Side-chain replacements in a minibinder against a Dyella GTP-binding protein

The target was a GTP-binding protein from Dyella, possibly a single domain of it: MLDSEKNIKLLFLGPPGSGKTTAIRAISDTPPVSSEVPGTDVLLDGKTSTTVAFDYSTIRLNPNETLHVYGLPGQEYLDFMGAIVGPGALGAVLMLDASSQTLAQDCRTAVEQIARIDPNLRFVIGISKTDLTPTFSMETMYALARRMSLFVPIFCIDPRDPAQARQLVRALLYVL

The starting design was a minibinder of 69 residues: MKKKRKVLVRVKLKSPKGDIEFFRPEERDEDLDDDEFLEEVKESVKDWKDVLGDDFDDDTDEDIEILDD

The target site combined a strand (Ile154 to Cys156), a loop (Leu150 to Pro153) and helical stretches bearing Met138 to Arg146 and Ala163 to Val175. The binder's second strand paired with the target strand, its first strand lay against Met138, Tyr142 and Phe151, and its helix covered Phe155 and Tyr174. Below, residues numbered up to 69 belong to the binder and higher numbers to the target.

All structures and effects on binding were computed, not measured. Each design was compared with its parent, the best design up to that point.

1. Predicted affinity for the variant with lysine 6 to histidine and phenylalanine 56 to alanine fell sharply. In the parent, Lys6 on the first strand lay against Phe151, while Phe56 in a loop only grazed Gln167. The variant could not be placed reliably on the target, so contacts could not explain the loss.

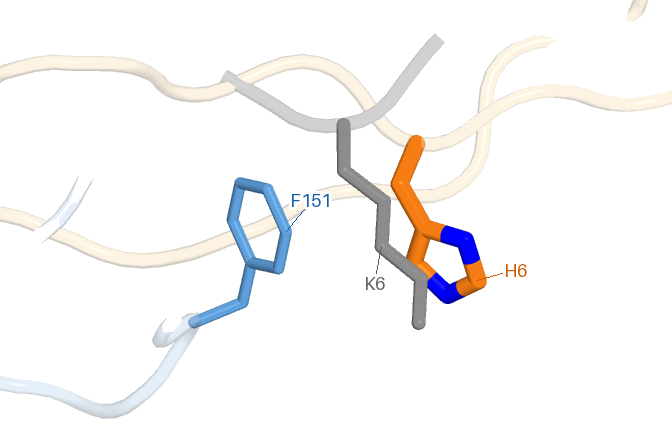
Lysine 6 to histidine beside target Phe151, with the old side chain in gray, the new one in orange and the target in blue. In every panel, a dashed line is a polar contact in that particular model; the discussion ignores those that don't recur across predictions.

2. Introduced together, isoleucine 20 to leucine and phenylalanine 22 to leucine greatly impaired modelled binding. Both original second-strand residues had rested on Phe155, and Ile20 also on Gln167. No dependable bound structure emerged. Since leucine is also hydrophobic, shape or aromatic character may have mattered here.

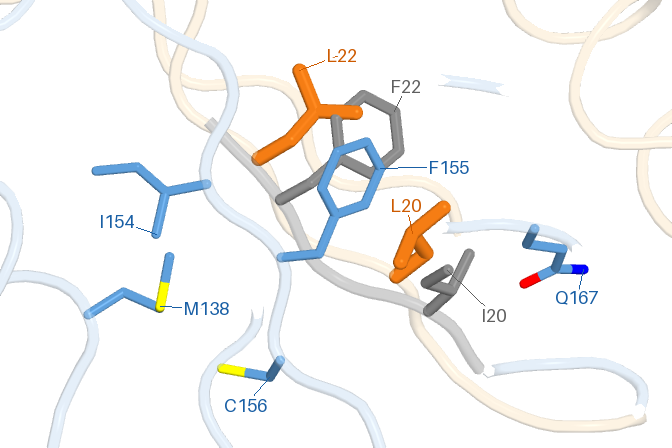
Isoleucine 20 to leucine and phenylalanine 22 to leucine, with target Ile154, Phe155, Cys156 and Gln167.

3. With arginine 10 to tyrosine and aspartate 19 to glutamine, computed binding was far stronger than the parent's. On the first strand, Tyr10 kept the contact with Met138 but gave up the salt bridge to Glu139. Gln19, on the second, formed a backbone hydrogen bond to Gln164, where aspartate had made no lasting contact. Trp48 also reached Val175 and Asp55 bonded to Gln167, while Glu21 left Met138. An aromatic ring may suit the methionine surface, although neither replacement was tested alone. This design became the parent.

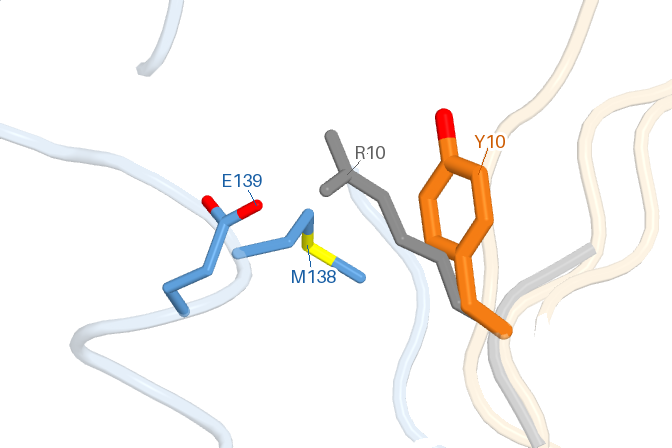
Arginine 10 to tyrosine, with target Met138 and Glu139.

4. Predicted affinity for the variant with valine 7 to glutamine and phenylalanine 56 to valine dropped steeply. Old and new side chains alike only brushed Phe151 and Gln167, respectively. Asp68 gained a backbone hydrogen bond to Tyr142, but the bonds from Gln19 and Asp55 disappeared. As in design 1, a smaller residue 56 accompanied a large loss, suggesting that the ring supported the binder's own structure.

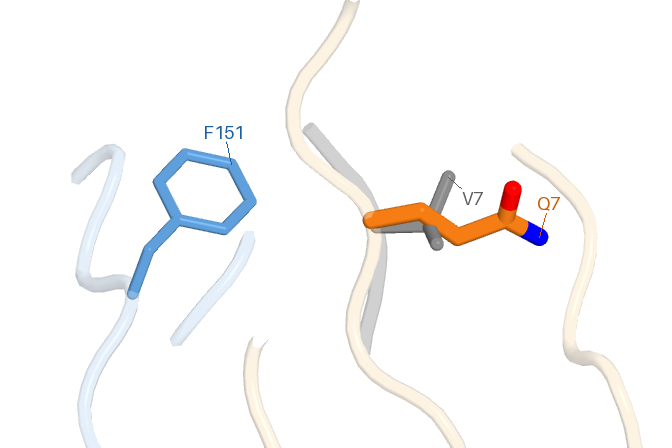
Valine 7 to glutamine, with target Phe151.

5. Valine 7 to tyrosine with leucine 67 to tryptophan had little effect on modelled binding. Tyr7 remained marginal to Phe151. Near the binder's C terminus, Trp67 kept leucine's packing and backbone hydrogen bond with Tyr142 and extended to Met138 and Glu139; Glu21 also regained Met138. The extra contact brought no evident benefit, and the parent was retained.

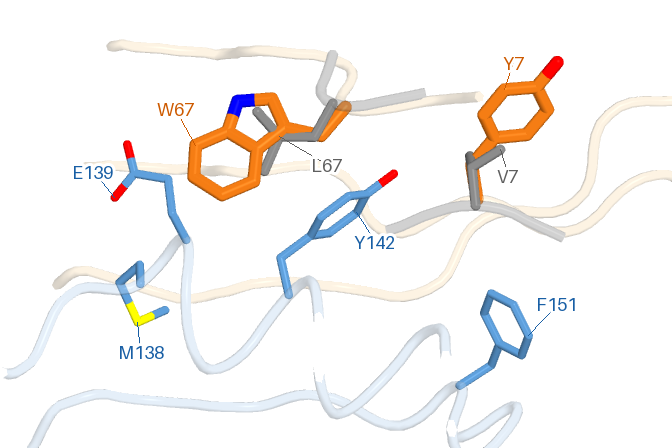
Leucine 67 to tryptophan and valine 7 to tyrosine, with target Met138, Glu139, Tyr142 and Phe151.

6. For phenylalanine 23 to leucine with aspartate 55 to glutamate, computed binding exceeded the parent's. Like phenylalanine, Leu23 on the second strand sat among Met138, Met141, Tyr142 and Ile154, pairing its backbone with Ile154. Glu55 preserved the loop's hydrogen bond to Gln167, against which Phe56 now settled. Leucine may have fitted the hydrophobic pocket better, or the longer glutamate may have eased the loop into place. Both replacements were carried forward.

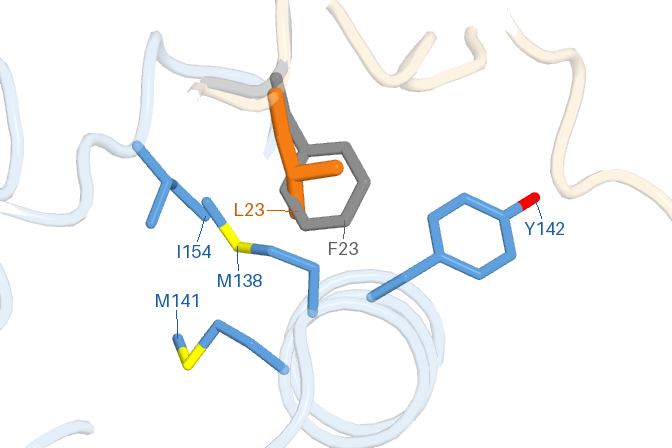
Phenylalanine 23 to leucine, with target Met138, Met141, Tyr142 and Ile154.

7. Predicted affinity for the variant with lysine 6 to leucine and leucine 52 to tyrosine went down. Leu6 still contacted Phe151. In the helix, Tyr52 exchanged leucine's packing against Phe155 and Gln167 for a backbone hydrogen bond to Gln167. The bonds from Gln19 and Glu55 and the Trp48 contact with Val175 were lost, perhaps because the larger ring displaced the helix.

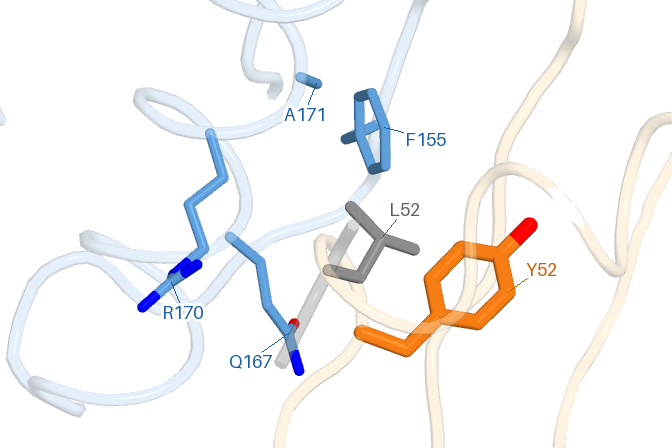
Leucine 52 to tyrosine, with target Phe155, Gln167, Arg170 and Ala171.

8. Lysine 12 to tyrosine with glutamine 19 to serine left modelled binding essentially unchanged. Neither residue at first-strand position 12 engaged the target consistently. Ser19 kept the backbone hydrogen bond to Gln164, which evidently did not require glutamine. The parent stood.

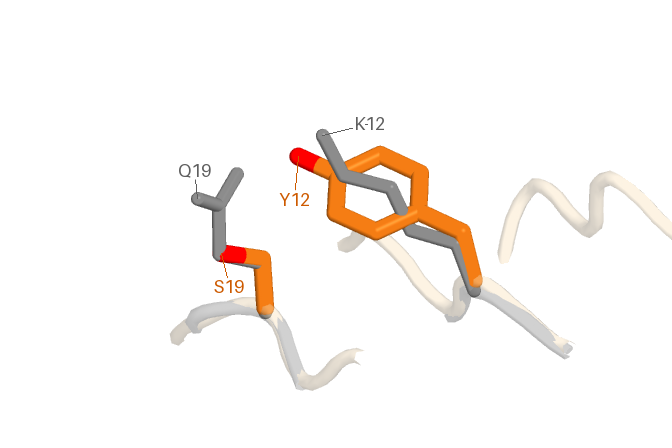
Glutamine 19 to serine and lysine 12 to tyrosine, with no target residue near enough to be shown.

9. With glutamate 21 to glutamine and aspartate 47 to glutamate, computed binding was on par with the parent's. Gln21 maintained both packing and backbone pairing with Cys156, so the negative charge appeared dispensable. In the helix, Glu47 hydrogen-bonded to Tyr174, which aspartate had only skimmed. Neither replacement was kept.

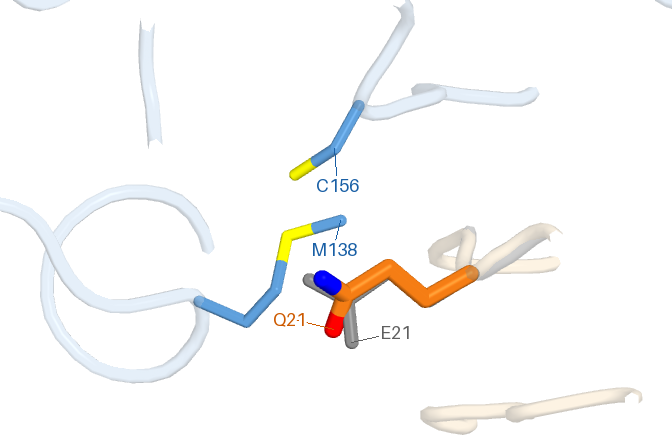
Glutamate 21 to glutamine, with target Met138 and Cys156.

10. Predicted affinity for the variant with glutamate 21 to lysine and phenylalanine 22 to methionine declined. The contacts with Cys156 and Phe155 persisted, but Gln19 lost its bond to Gln164, and Glu55 and Phe56 released Gln167. Either the charge reversal or the missing ring could have been responsible; design 2 had also lacked that ring.

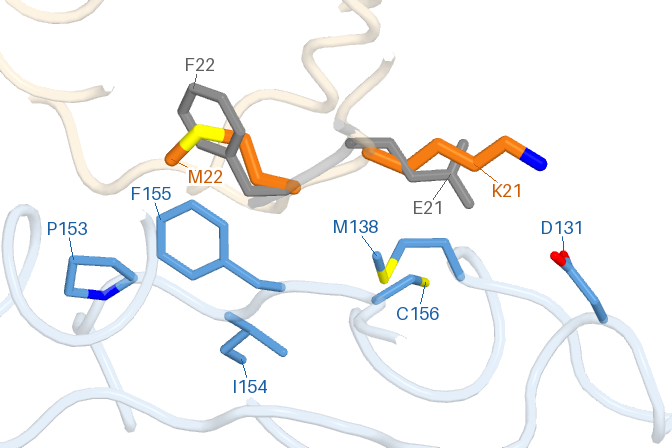
Glutamate 21 to lysine and phenylalanine 22 to methionine, with target Asp131, Met138, Phe155 and Cys156.

11. Arginine 24 to methionine with aspartate 69 to asparagine improved modelled binding. Second-strand position 24 made no persistent target contact before or after, and terminal Asn69 gave up the salt bridge that aspartate had formed with Arg146 in the parent. Glu21 regained Met138, while Pro25 left Phe151. These contacts did not readily explain the gain. This design became the parent.

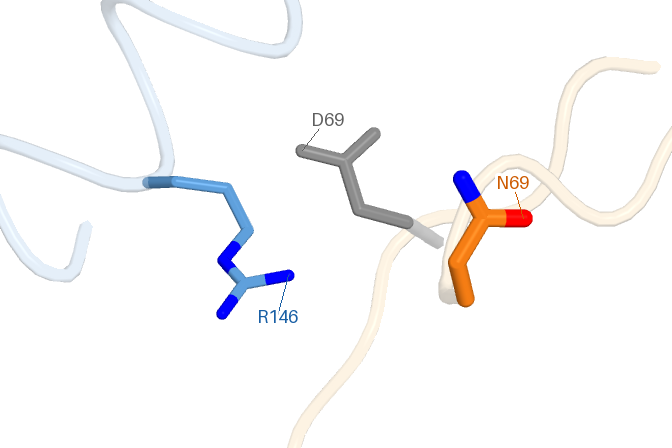
Aspartate 69 to asparagine, with target Arg146.

12. For valine 51 to alanine with leucine 52 to isoleucine, computed binding roughly matched the parent's. Ala51 kept Tyr174 but lost Arg170, and Ile52 kept Gln167 while trading Phe155 for Ala171. Leu67 recovered a backbone hydrogen bond to Tyr142. The helix apparently tolerated these aliphatic exchanges, but the parent was retained.

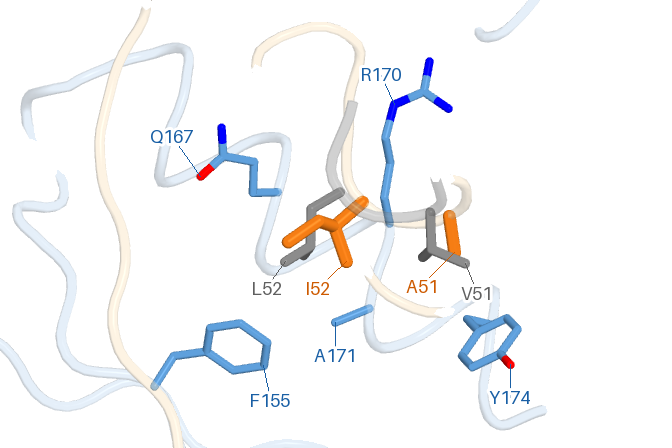
Leucine 52 to isoleucine and valine 51 to alanine, with target Phe155, Gln167, Arg170, Ala171 and Tyr174.

13. Predicted affinity for the variant with aspartate 47 to valine and leucine 52 to threonine decreased. Val47 lay more fully against Tyr174, and Leu67 again bonded to Tyr142. Thr52, however, contacted only Gln167, losing Phe155 without reaching Ala171 as isoleucine had. A smaller, more polar side chain probably covered this patch poorly.

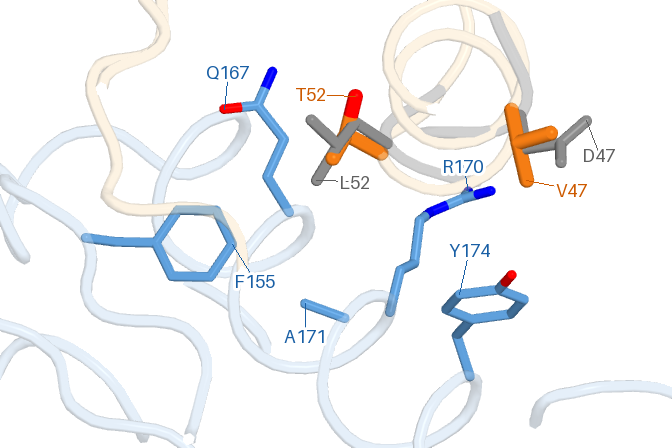
Leucine 52 to threonine and aspartate 47 to valine, with target Phe155, Gln167, Arg170, Ala171 and Tyr174.

14. Glutamate 21 to leucine with leucine 52 to asparagine severely weakened modelled binding. Leu21 held Cys156 but not Met138, and Asn52 merely grazed Gln167 and Arg170. Trp48 lost Pro153 and Ala171, and Gln19 its hydrogen bond, although Pro25 regained Phe151 and Leu67 bonded to Tyr142. A polar residue 52 plausibly loosened the helix from the target, though Leu21 may have contributed.

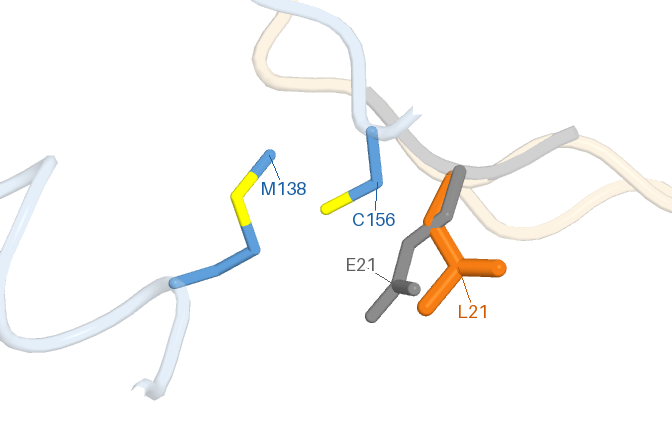
Glutamate 21 to leucine, with target Met138 and Cys156.

15. With proline 25 to isoleucine and tryptophan 48 to serine, computed binding was weaker than the parent's. Second-strand Ile25 added Phe151 to proline's contacts with Val152 and Pro153. Ser48 made no stable contact, whereas tryptophan had spanned Pro153, Ala171, Tyr174 and Val175. Leu8 left Phe151 and Glu21 left Met138, while Leu67 bonded to Tyr142. Uncovering the hydrophobic surface beneath Trp48 was the likeliest cause.

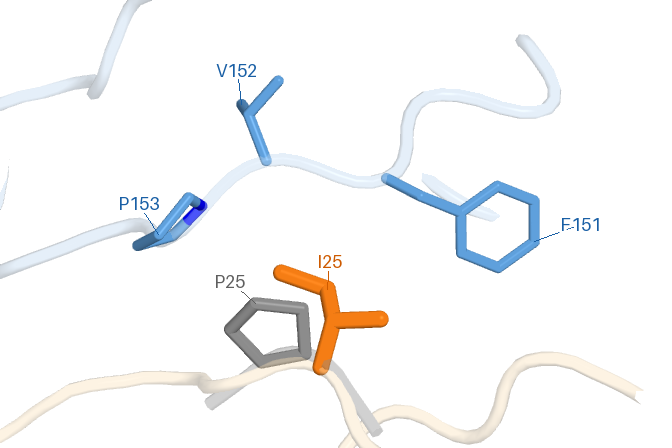
Proline 25 to isoleucine, with target Phe151, Val152 and Pro153.

Design 11 was the best overall, with a confidently modelled interface and far stronger predicted binding than the starting design. It carried Tyr10, Gln19, Leu23, Met24, Glu55 and Asn69: MKKKRKVLVYVKLKSPKGQIEFLMPEERDEDLDDDEFLEEVKESVKDWKDVLGDEFDDDTDEDIEILDN

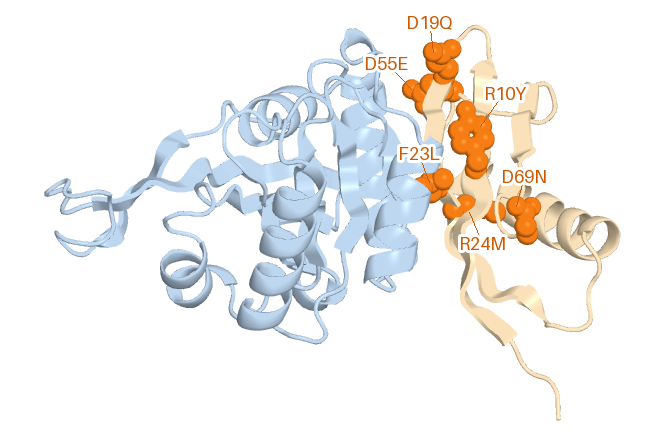
The final complex, with the target in pale blue, the binder in pale orange and the side chains that differ from the start as orange spheres.

For this target, the predictions favored a strand paired through positions 21 and 23 with Cys156 and Ile154, flanked by hydrophobic side chains. These were Ile20 and Phe22 on Phe155, Leu23 in the pocket between Met138 and Tyr142, Tyr10 on Met138, and Leu8 and Leu67 on Tyr142. On the helix, they favored a large aromatic at 48 and leucine or isoleucine at 52. Hydrogen bonds from position 19 to Gln164 and from 55 to Gln167 accompanied the better designs. The salt bridges from positions 10 and 69 appeared expendable, although Asp68 paired with Arg146 in the final model.

Because replacements came in pairs, individual effects remained inferences. With that caveat, the predictions argued against tyrosine or small polar residues at 52, shrinking Trp48 or Phe56, and replacing Lys6 or Phe22.